# Mutating a nanobody against a Xanthomonadaceae transcriptional regulator

The target is a transcriptional regulator from Xanthomonadaceae, or possibly one domain of it.

Target sequence: MKALDLAIEIAQGPAALARALGIKPPSIFGWYARKRIPAERCAAIEAATGVPRHALRPDIFPVPSLRGGVAGGSAIEAPPVQPSDPVTSKPI

Starting nanobody, numbered sequentially along the chain: QLQLVESGGGLVQAGGSLRLSCTASGSTGDMGWFRQGPGKEREFVAYINWSGSEIYYADSVKGRFTISRDNAKNTLYLQMNSLKSEDTAVYYCAAWYRGRGYLFVWGKGTRVTVSS

Predicted structure:
């Protein structure tokens, strides 16, 4: 739920996030009670806040493959990174 | 750290009334009540925003329960009237508050038992 906390912070409150999503604030309370964000809401949260859907539901949305190797992928003497995975269908 | 402490639970006969309180250790934003009956999931009861201008109830309690708050006392209330045996549960206070960002916290709960 750390990603949802960040999304709420960026939106400047749970009521503001609810308005941006076109839902009522009790729905967000329900996500905390279940400790799970509905998969169908993740795209809208990302659109409203920039918090990526793979951070909201890592069990459903894979992290983009550009960072898969981990070992110093930040522009050091690392070997060539792999090309991006061409599978790019975006879940909604 | 914000703490939420519920009080006012107890044993009451069906048709009776109880008033629950939840005192926060500091200033809060939006607040609500949840409940968990025996063998059930925790369910939404009522929500109130900071100003009290936006209030929602679960359908099962509409017309019988009233949520309110006193921001000067950092206290949330739930007035429960026309109680039924189905209202038997542990009642939890919940809140968002502003610390180092928006934080969501639960109270420890107060037990309400409605006897027939």
């Amino acid at each position: 739920m750390k990603a949802l906390d960040l999304a709420i912070e960026i939106a400047q409150g749970p009521a503001a996030l609810a308005r941006a999503l076109g839902i009522k604030p009790p729905s967000i309370f329900g996500w905390y009670a279940r400790k799970r964000i509905p998969a169908e809401r993740c795209a809208a949260i990302e659109a409203a806040t920039g918090v990526p859907r793979h951070a909201l539901r890592p069990d459903i949305f894979p992290v983009p493959s550009l960072r898969g190797g981990v070992a110093g992928g930040s522009a050091i003497e690392a070997p060539p990174v792999q090309p991006s995975d061409p599978v790019t269908s975006k879940p909604i | 750290q914000l703490q939420l402490v519920e009080s006012g639970g107890g044993l009451v006969q069906a048709g009776g009334s109880l008033r629950l309180s939840c005192t926060a250790s500091g200033s809060t934003g939006d607040m609500g009540w949840f409940r968990q009956g025996p063998g059930k999931e925790r369910e939404f009861v009522a929500y109130i925003n900071w100003s009290g201008s936006e209030i929602y109830y679960a359908d099962s309690v509409k017309g019988r329960f009233t949520i309110s708050r006193d921001n000067a006392k950092n206290t949330l209330y739930l007035q429960m009237n026309s109680l039924k045996s189905e209202d038997t549960a542990v009642y939890y206070c919940a809140a968002w508050y502003r610390g180092r960002g928006y934080l969501f916290v639960w109270g420890k709960g107060t037990r309400v038992t409605v006897s027939s």

All structures and binding outcomes here come from computation, and none has been measured.

## The edge around target Glu9 and the nearby prolines

Trial 1. The starting design is the first reference, the design a variant must beat. Its Ala94 grazes target Phe29, and its Arg98 forms a salt bridge with target Glu9. What follows from mutating Ala94 to Leu and Arg98 to Gly?

Result: Predicted binding is reduced, and the binder cannot be placed with confidence. Losing the charge pair or crowding target Phe29 could be responsible.

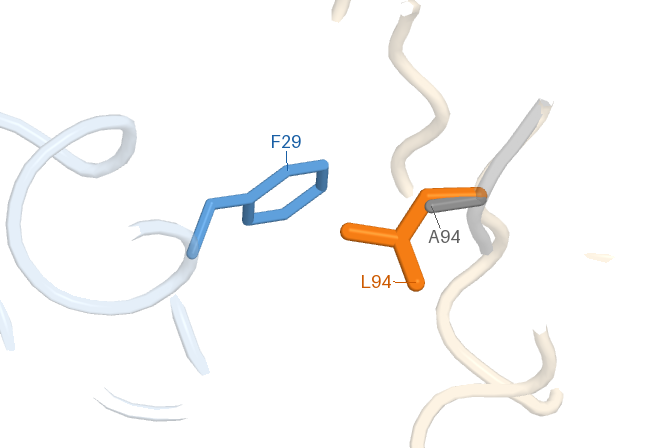
Binder Ala94 to Leu beside target Phe29, with the old side chain gray, the new one orange and the target blue. Each close-up shows one of several predicted models, with close polar atoms joined by dashes; the text goes by what most predictions agree on, which may be fewer bonds.

Trial 2. Binder Tyr47 rests on target Pro25, Pro26 and Phe29. Binder Tyr102 lies against target Ile8, Glu9, Gln12, Gly13 and Pro14, with hydrogen bonds from its backbone to Glu9 and to the backbone of Gln12. How do Tyr47 to Ile, Arg98 to Asn and Tyr102 to Arg fare?

Result: Predicted binding is reduced, with no reliable pose. Two broadly packed rings and the salt bridge go together, so any of them may matter.

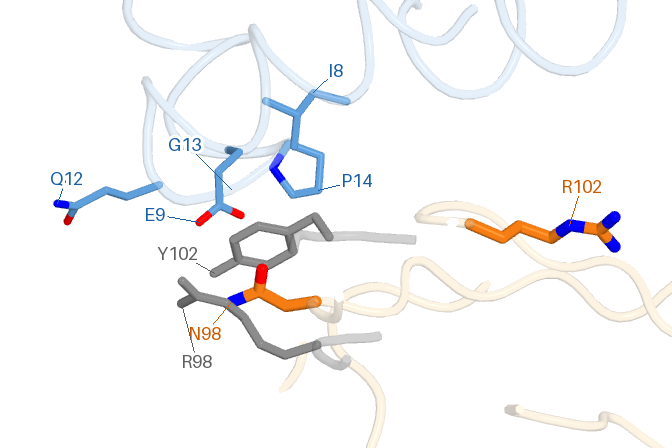
Binder Tyr102 to Arg and Arg98 to Asn near target Ile8, Glu9 and Gln12.

Trial 3. Binder Met31 brushes target Phe29, while binder Tyr56 covers target Lys24, Pro25 and Pro26. What do Met31 to Val and Tyr56 to Met do?

Result: Predicted binding is essentially unchanged, and the reference stays. Val31 remains marginal, and Met56 keeps target Lys24 and Pro26 but not Pro25. A flexible nonpolar chain seems able to do much of this ring's work.

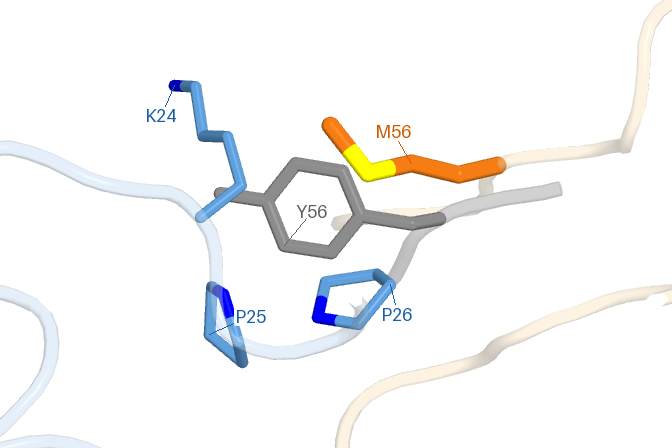
Binder Tyr56 to Met with target Lys24, Pro25 and Pro26.

Trial 4. Binder Tyr47 sits by target Pro25 and Pro26, and binder Tyr102 by target Ile8 and Pro14. What happens with Tyr47 to Ile and Tyr102 to Asn?

Result: Predicted binding is reduced, and no trustworthy pose emerges. Arg98 is retained this time, which suggests that at least one tyrosine matters in its own right.

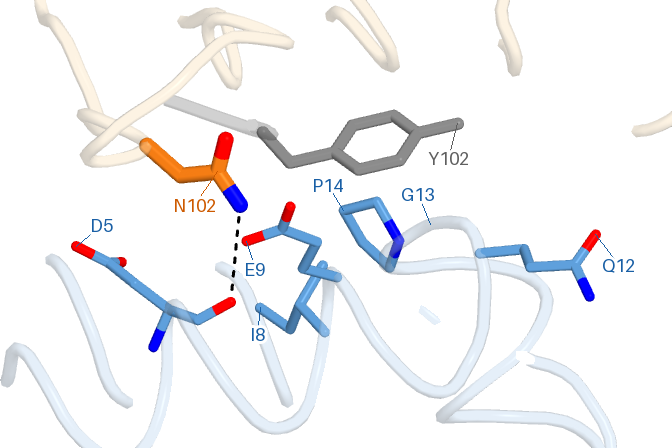
Binder Tyr102 to Asn beside target Ile8, Glu9, Gln12 and Pro14.

Trial 5. Binder Asp30 lightly touches target Pro14, Ala15 and Phe29, and binder Gly101 just reaches target Glu9. What is the effect of Asp30 to Ile and Gly101 to Asp?

Result: Predicted binding is reduced, leaving the pose uncertain. The new Asp101 may repel target Glu9 or restrict the binder's loop, though the loss of Asp30 could also be the cause.

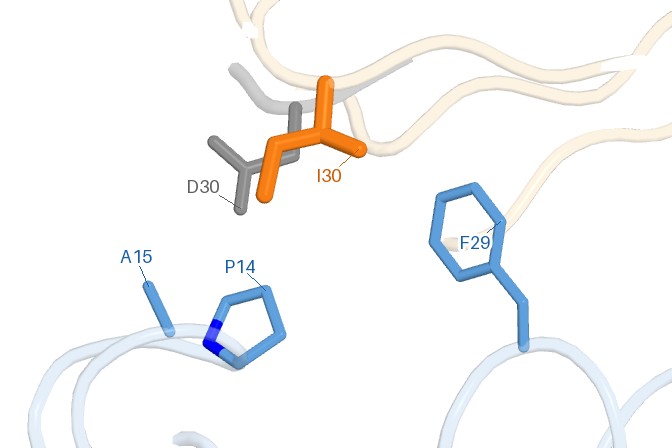
Binder Asp30 to Ile near target Pro14, Ala15 and Phe29.

## The hydrophobic patch around target Phe29 and Tyr32

Trial 6. Binder Trp96 contacts target Ile8, Pro14, Phe29 and Tyr32, and binder Phe104 shares the last two. Binder Arg98 still pairs with target Glu9. How does the design respond to Trp96 to Phe, Arg98 to Leu and Phe104 to His?

Result: Predicted binding is about the same, so the mutations are dropped. Phe96 keeps the old contacts and adds target Ile28, Leu98 has no stable partner, and His104 retains only target Tyr32. Binder Glu41 gains a salt bridge with target Arg36, and binder Ala94 settles against target Phe29. Gains and losses may cancel.

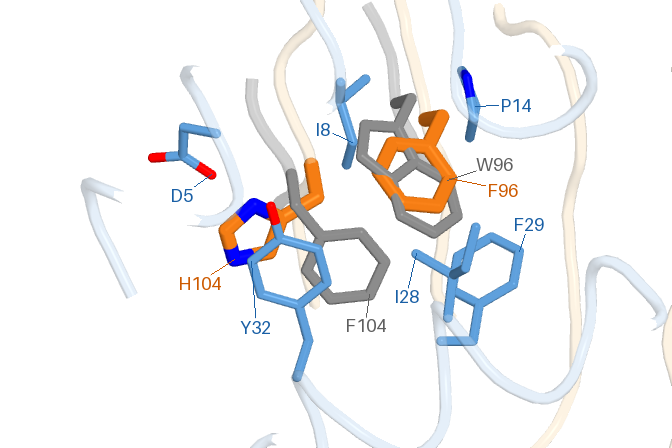
Binder Trp96 to Phe and Phe104 to His with target Ile28, Phe29 and Tyr32.

Trial 7. Binder Trp96 occupies the hydrophobic patch, whereas binder Asn49 and Arg100 make no lasting target contact. What comes of Asn49 to Ser, Trp96 to Phe and Arg100 to Gly?

Result: Predicted binding is greatly improved, and this variant becomes the reference. Phe96 touches the same residues as tryptophan did. Binder Asp30 now packs against target Pro14 and binder Ala94 against target Phe29, although Tyr102 loses its backbone hydrogen bond to target Glu9. The smaller ring may let its neighbors approach, and glycine may relax the loop. Phe96 also appeared in trial 6 without a net gain, so it cannot take sole credit.

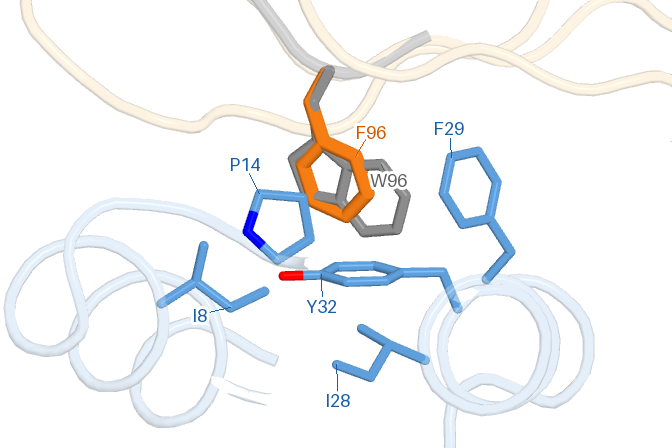
Binder Trp96 to Phe among target Ile8, Pro14, Phe29 and Tyr32.

Trial 8. In the new reference, binder Phe96 fills the patch, and neither Tyr97 nor Arg98 holds a steady target contact. What about Phe96 to Trp, Tyr97 to Gly and Arg98 to Gly?

Result: Predicted binding is sharply reduced. Trp96 keeps the patch and adds target Ile28, but binder Asp30 leaves target Phe29. These contacts hardly explain so large a drop; the added glycines may make the loop too mobile.

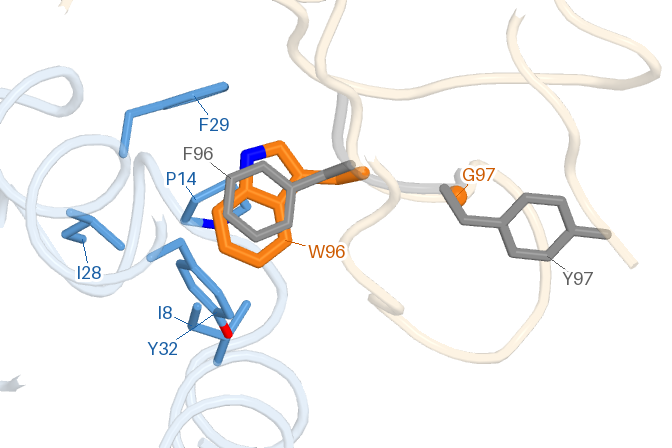
Binder Phe96 to Trp and Tyr97 to Gly near target Ile28, Phe29 and Tyr32.

Trial 9. Binder Tyr56 lies along target Lys24 to Pro26, and binder Phe96 and Phe104 both meet target Phe29 and Tyr32. How do Tyr56 to Ile, Phe96 to Ile and Phe104 to Val compare?

Result: Predicted binding is greatly reduced, without a dependable pose. Short, branched side chains probably cannot cover the surface that the rings did.

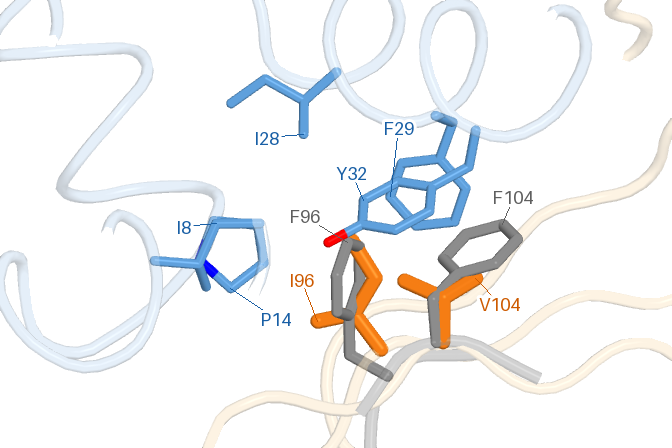
Binder Phe96 to Ile and Phe104 to Val beside target Phe29 and Tyr32.

Trial 10. Binder Asp30 and Phe96 both press on target Pro14 and Phe29, and binder Met31 skims the latter. What follows from Asp30 to Met, Met31 to Val and Phe96 to Val?

Result: The mutations leave predicted binding much reduced and the pose unresolved. Val31 was tolerated in trial 3, so the changes at 30 and 96 are the likelier causes.

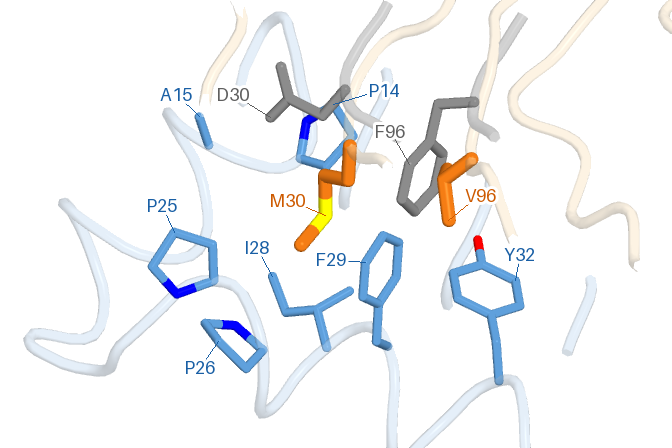
Binder Phe96 to Val and Asp30 to Met with target Pro14, Phe29 and Tyr32.

Trial 11. Target Phe29 is contacted by binder Asp30 and Phe104, and faintly by binder Gly32. What do Asp30 to Gly, Gly32 to Asn and Phe104 to Leu do?

Result: Predicted binding is strongly reduced, and the binder shifts. Gly30 loses contact, Asn32 stays marginal, and Leu104 reaches only target Tyr32. Among other rearrangements, binder Tyr47 leaves target Pro25 and Pro26, and binder Arg42 approaches the like-charged target Lys35. Thinner packing around target Phe29 may let the binder slide.

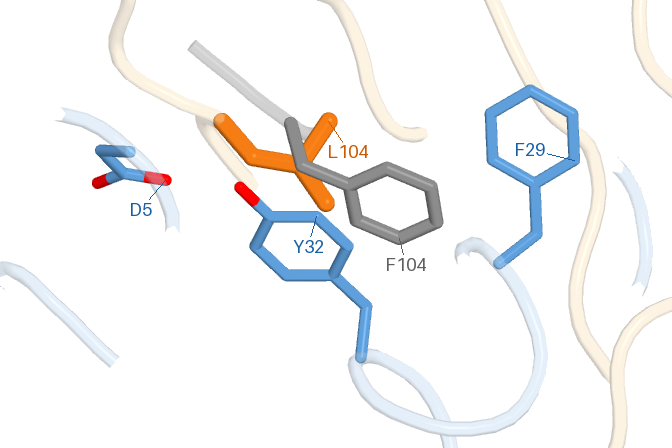
Binder Phe104 to Leu near target Asp5, Phe29 and Tyr32.

Trial 12. Binder Ala94, Phe96 and Phe104 all rest against target Phe29. What is the effect of Ala94 to Tyr, Phe96 to Asp and Phe104 to Ile?

Result: Predicted binding is reduced, in a shifted pose. Tyr94 and Ile104 keep their positions' partners, but Asp96 loses target Ile8 and Tyr32. Binder Asp30 comes off target Pro14 and Phe29, while binder Tyr102 regains its hydrogen bond to target Glu9. Placing a carboxylate against a nonpolar surface is probably costly.

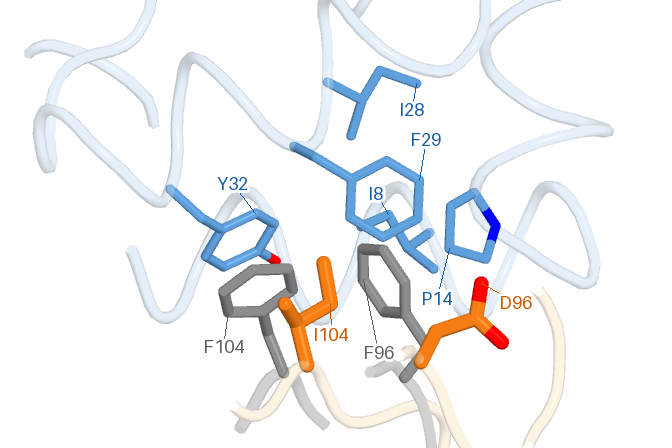
Binder Phe96 to Asp and Phe104 to Ile with target Pro14, Phe29 and Tyr32.

Trial 13. Binder Asp30 and Phe96 share target Pro14 and Phe29, with binder Gly32 at the fringe of that ring. How do Asp30 to Glu, Gly32 to Arg and Phe96 to Leu fare?

Result: Predicted binding is greatly reduced, and the model finds no convincing placement. Arginine may not fit where glycine sat, and leucine lacks the flat face of phenylalanine.

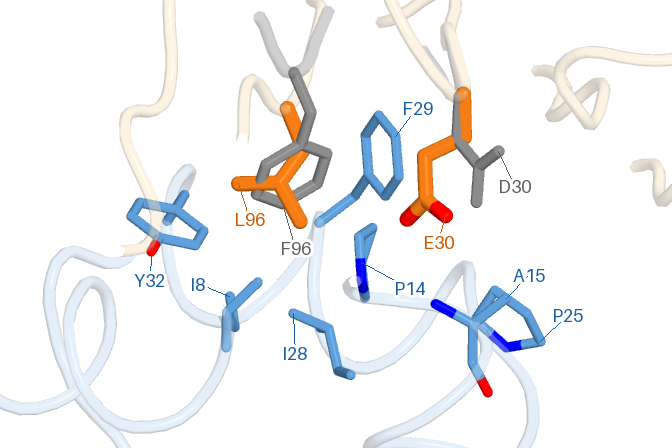
Binder Phe96 to Leu and Asp30 to Glu near target Pro14, Phe29 and Tyr32.

## The rim by target Pro25 and Pro26

Trial 14. Binder Glu54 only skims target Ala15 and Pro25, and binder Gly29 and Ser49 have no consistent target partner. What happens with Gly29 to Ala, Ser49 to Asn and Glu54 to Met?

Result: Predicted binding is improved, and all three mutations enter the reference. Met54 packs against target Pro25, while Ala29 and Asn49 gain no stable contact. A nonpolar chain plausibly suits the proline ring better than a charge does. The return to Asn49 also suggests that serine was not essential in trial 7.

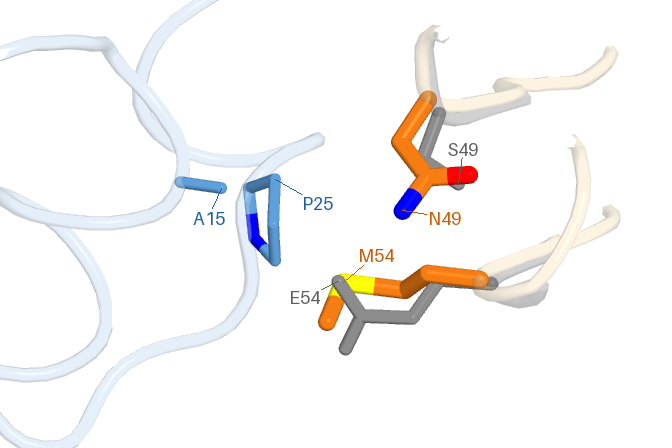
Binder Glu54 to Met and Ser49 to Asn with target Ala15 and Pro25.

Trial 15. Binder Tyr56 spans target Lys24 to Pro26, binder Asp30 meets target Pro14 and Phe29, and binder Ala94 touches the latter. What comes of Asp30 to Phe, Tyr56 to Glu and Ala94 to Met?

Result: Predicted binding is sharply reduced. Phe30 adds target Ala15 and Met94 stays on target Phe29, but Glu56 keeps only target Pro26. Binder Arg98 pairs with target Glu9 again, while binder Tyr102 loses its hydrogen bond to target Gln12. Lost rim packing or extra bulk at the center may outweigh the new contacts.

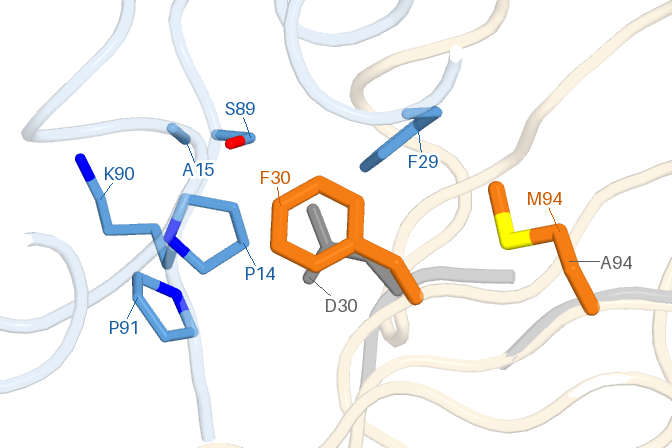
Binder Asp30 to Phe and Ala94 to Met near target Pro14, Ala15 and Phe29.

## The binder loop from position 96 to 104

Trial 16. Binder Gly99 and Leu103 sit in this loop without steadily touching the target. What do Gly99 to Leu and Leu103 to Arg do?

Result: Predicted binding is improved, making this the reference. Neither new side chain finds a lasting partner, and binder Tyr102 loses its hydrogen bond to target Gln12. The contacts do not explain the gain, though a change in the loop's preferred shape is possible.

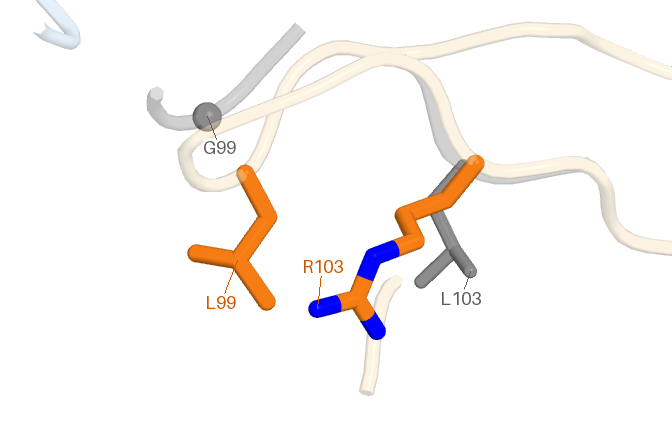
Binder Leu103 to Arg and Gly99 to Leu, with no target residue near enough to draw.

Trial 17. Binder Met31 grazes target Phe29, binder Phe96 spans the hydrophobic patch, and binder Arg98 has no steady partner. How does the design respond to Met31 to Asn, Phe96 to Val and Arg98 to Lys?

Result: Predicted binding is much reduced. Val96 retains target Pro14 and Phe29 but loses Ile8 and Tyr32, while contacts at 31 and 98 stay as they were. Valine is probably too short, although polar Asn31 could also disturb the binder's own packing.

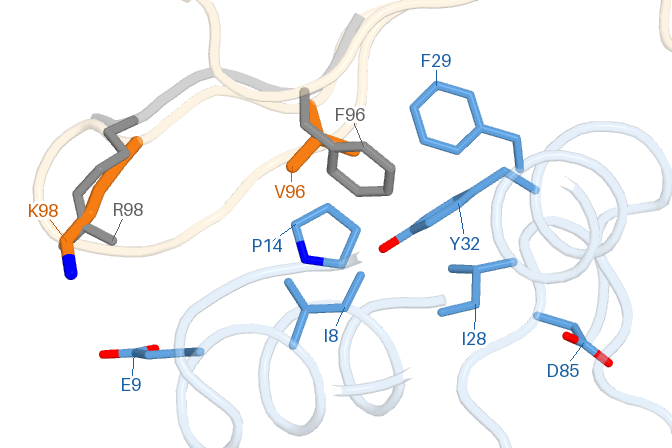
Binder Phe96 to Val and Arg98 to Lys with target Ile8, Glu9, Phe29 and Tyr32.

Trial 18. Binder Tyr102 covers target Ile8, Gln12, Gly13 and Pro14, binder Asp30 meets target Pro14 and Phe29, and binder Arg98 remains unpaired with the target. What follows from Asp30 to Asn, Arg98 to Leu and Tyr102 to Glu?

Result: Predicted binding is greatly reduced, and the pose is uncertain. Glutamate removes a broad ring and may put a negative charge near target Glu9.

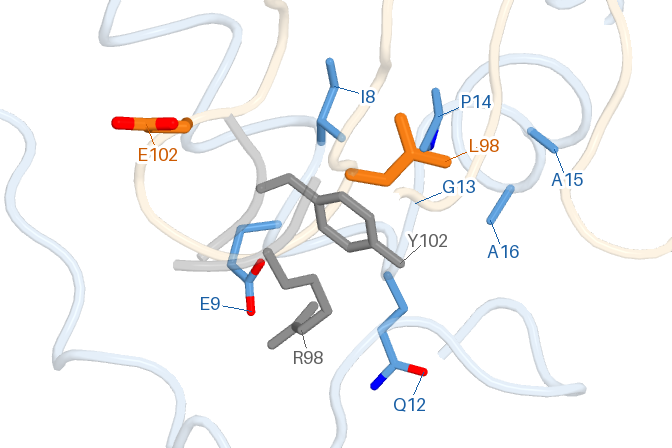
Binder Tyr102 to Glu and Arg98 to Leu near target Ile8, Glu9 and Pro14.

Trial 19. Binder Tyr102 lies by target Ile8 and Pro14, binder Phe104 meets target Phe29 and Tyr32, and binder Arg98 has no firm contact. What about Arg98 to Tyr, Tyr102 to Met and Phe104 to Val?

Result: Predicted binding is strongly reduced, with no reliable placement. Methionine and valine are both nonpolar, which suggests that ring size and shape matter beyond hydrophobicity.

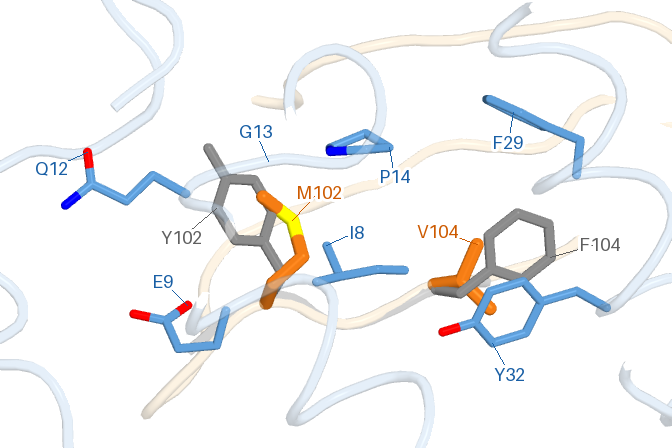
Binder Tyr102 to Met and Phe104 to Val with target Ile8, Pro14, Phe29 and Tyr32.

## The whole interface

The best design is the reference from trial 16, with a confidently modelled interface and predicted binding greatly improved over the start. It carries Gly29 to Ala, Glu54 to Met, Trp96 to Phe, Gly99 to Leu, Arg100 to Gly and Leu103 to Arg.

Final sequence: QLQLVESGGGLVQAGGSLRLSCTASGSTADMGWFRQGPGKEREFVAYINWSGSMIYYADSVKGRFTISRDNAKNTLYLQMNSLKSEDTAVYYCAAFYRLGGYRFVWGKGTRVTVSS

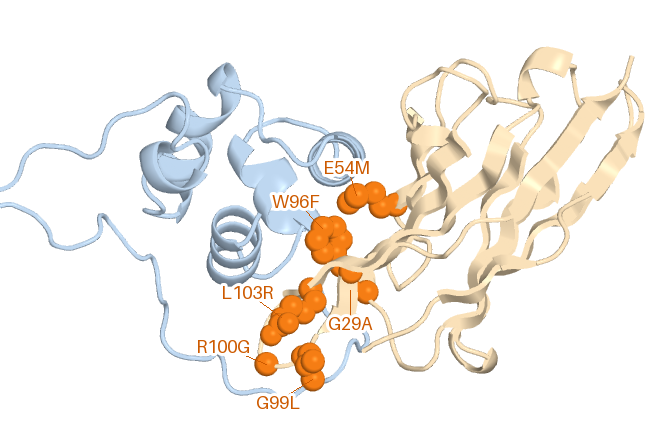
The final complex, with the target pale blue, the binder pale orange and side chains that differ from the start as orange spheres.

Every trial combines mutations, so preferences at single positions are inferences. The predictions favor aromatic cover for a largely nonpolar target surface: binder Phe96 across target Ile8, Pro14, Phe29 and Tyr32, binder Phe104 on the last two, and binder Tyr102 over target Ile8 and Gln12 to Pro14. Binder Phe34, Phe44 and Trp106 also line the interface but are untested.

Along target Pro25 and Pro26, the predictions favor uncharged packing from binder Tyr47, Met54 and Tyr56, with methionine apparently tolerated at 56. Near target Phe29, they favor keeping binder Gly32 and Ala94 small and retaining Asp30. Binder loop positions 99, 100 and 103 may matter even without touching the target.

Predicted binding falls in every trial that replaces binder Tyr102 or Asp30, puts a nonaromatic residue at 96 or 104, or enlarges 32 or 94, so these are the changes to avoid. The best design has no steady salt bridge to target Glu9, and the predictions favor well-fitted rings over recovering that charge pair at the expense of packing.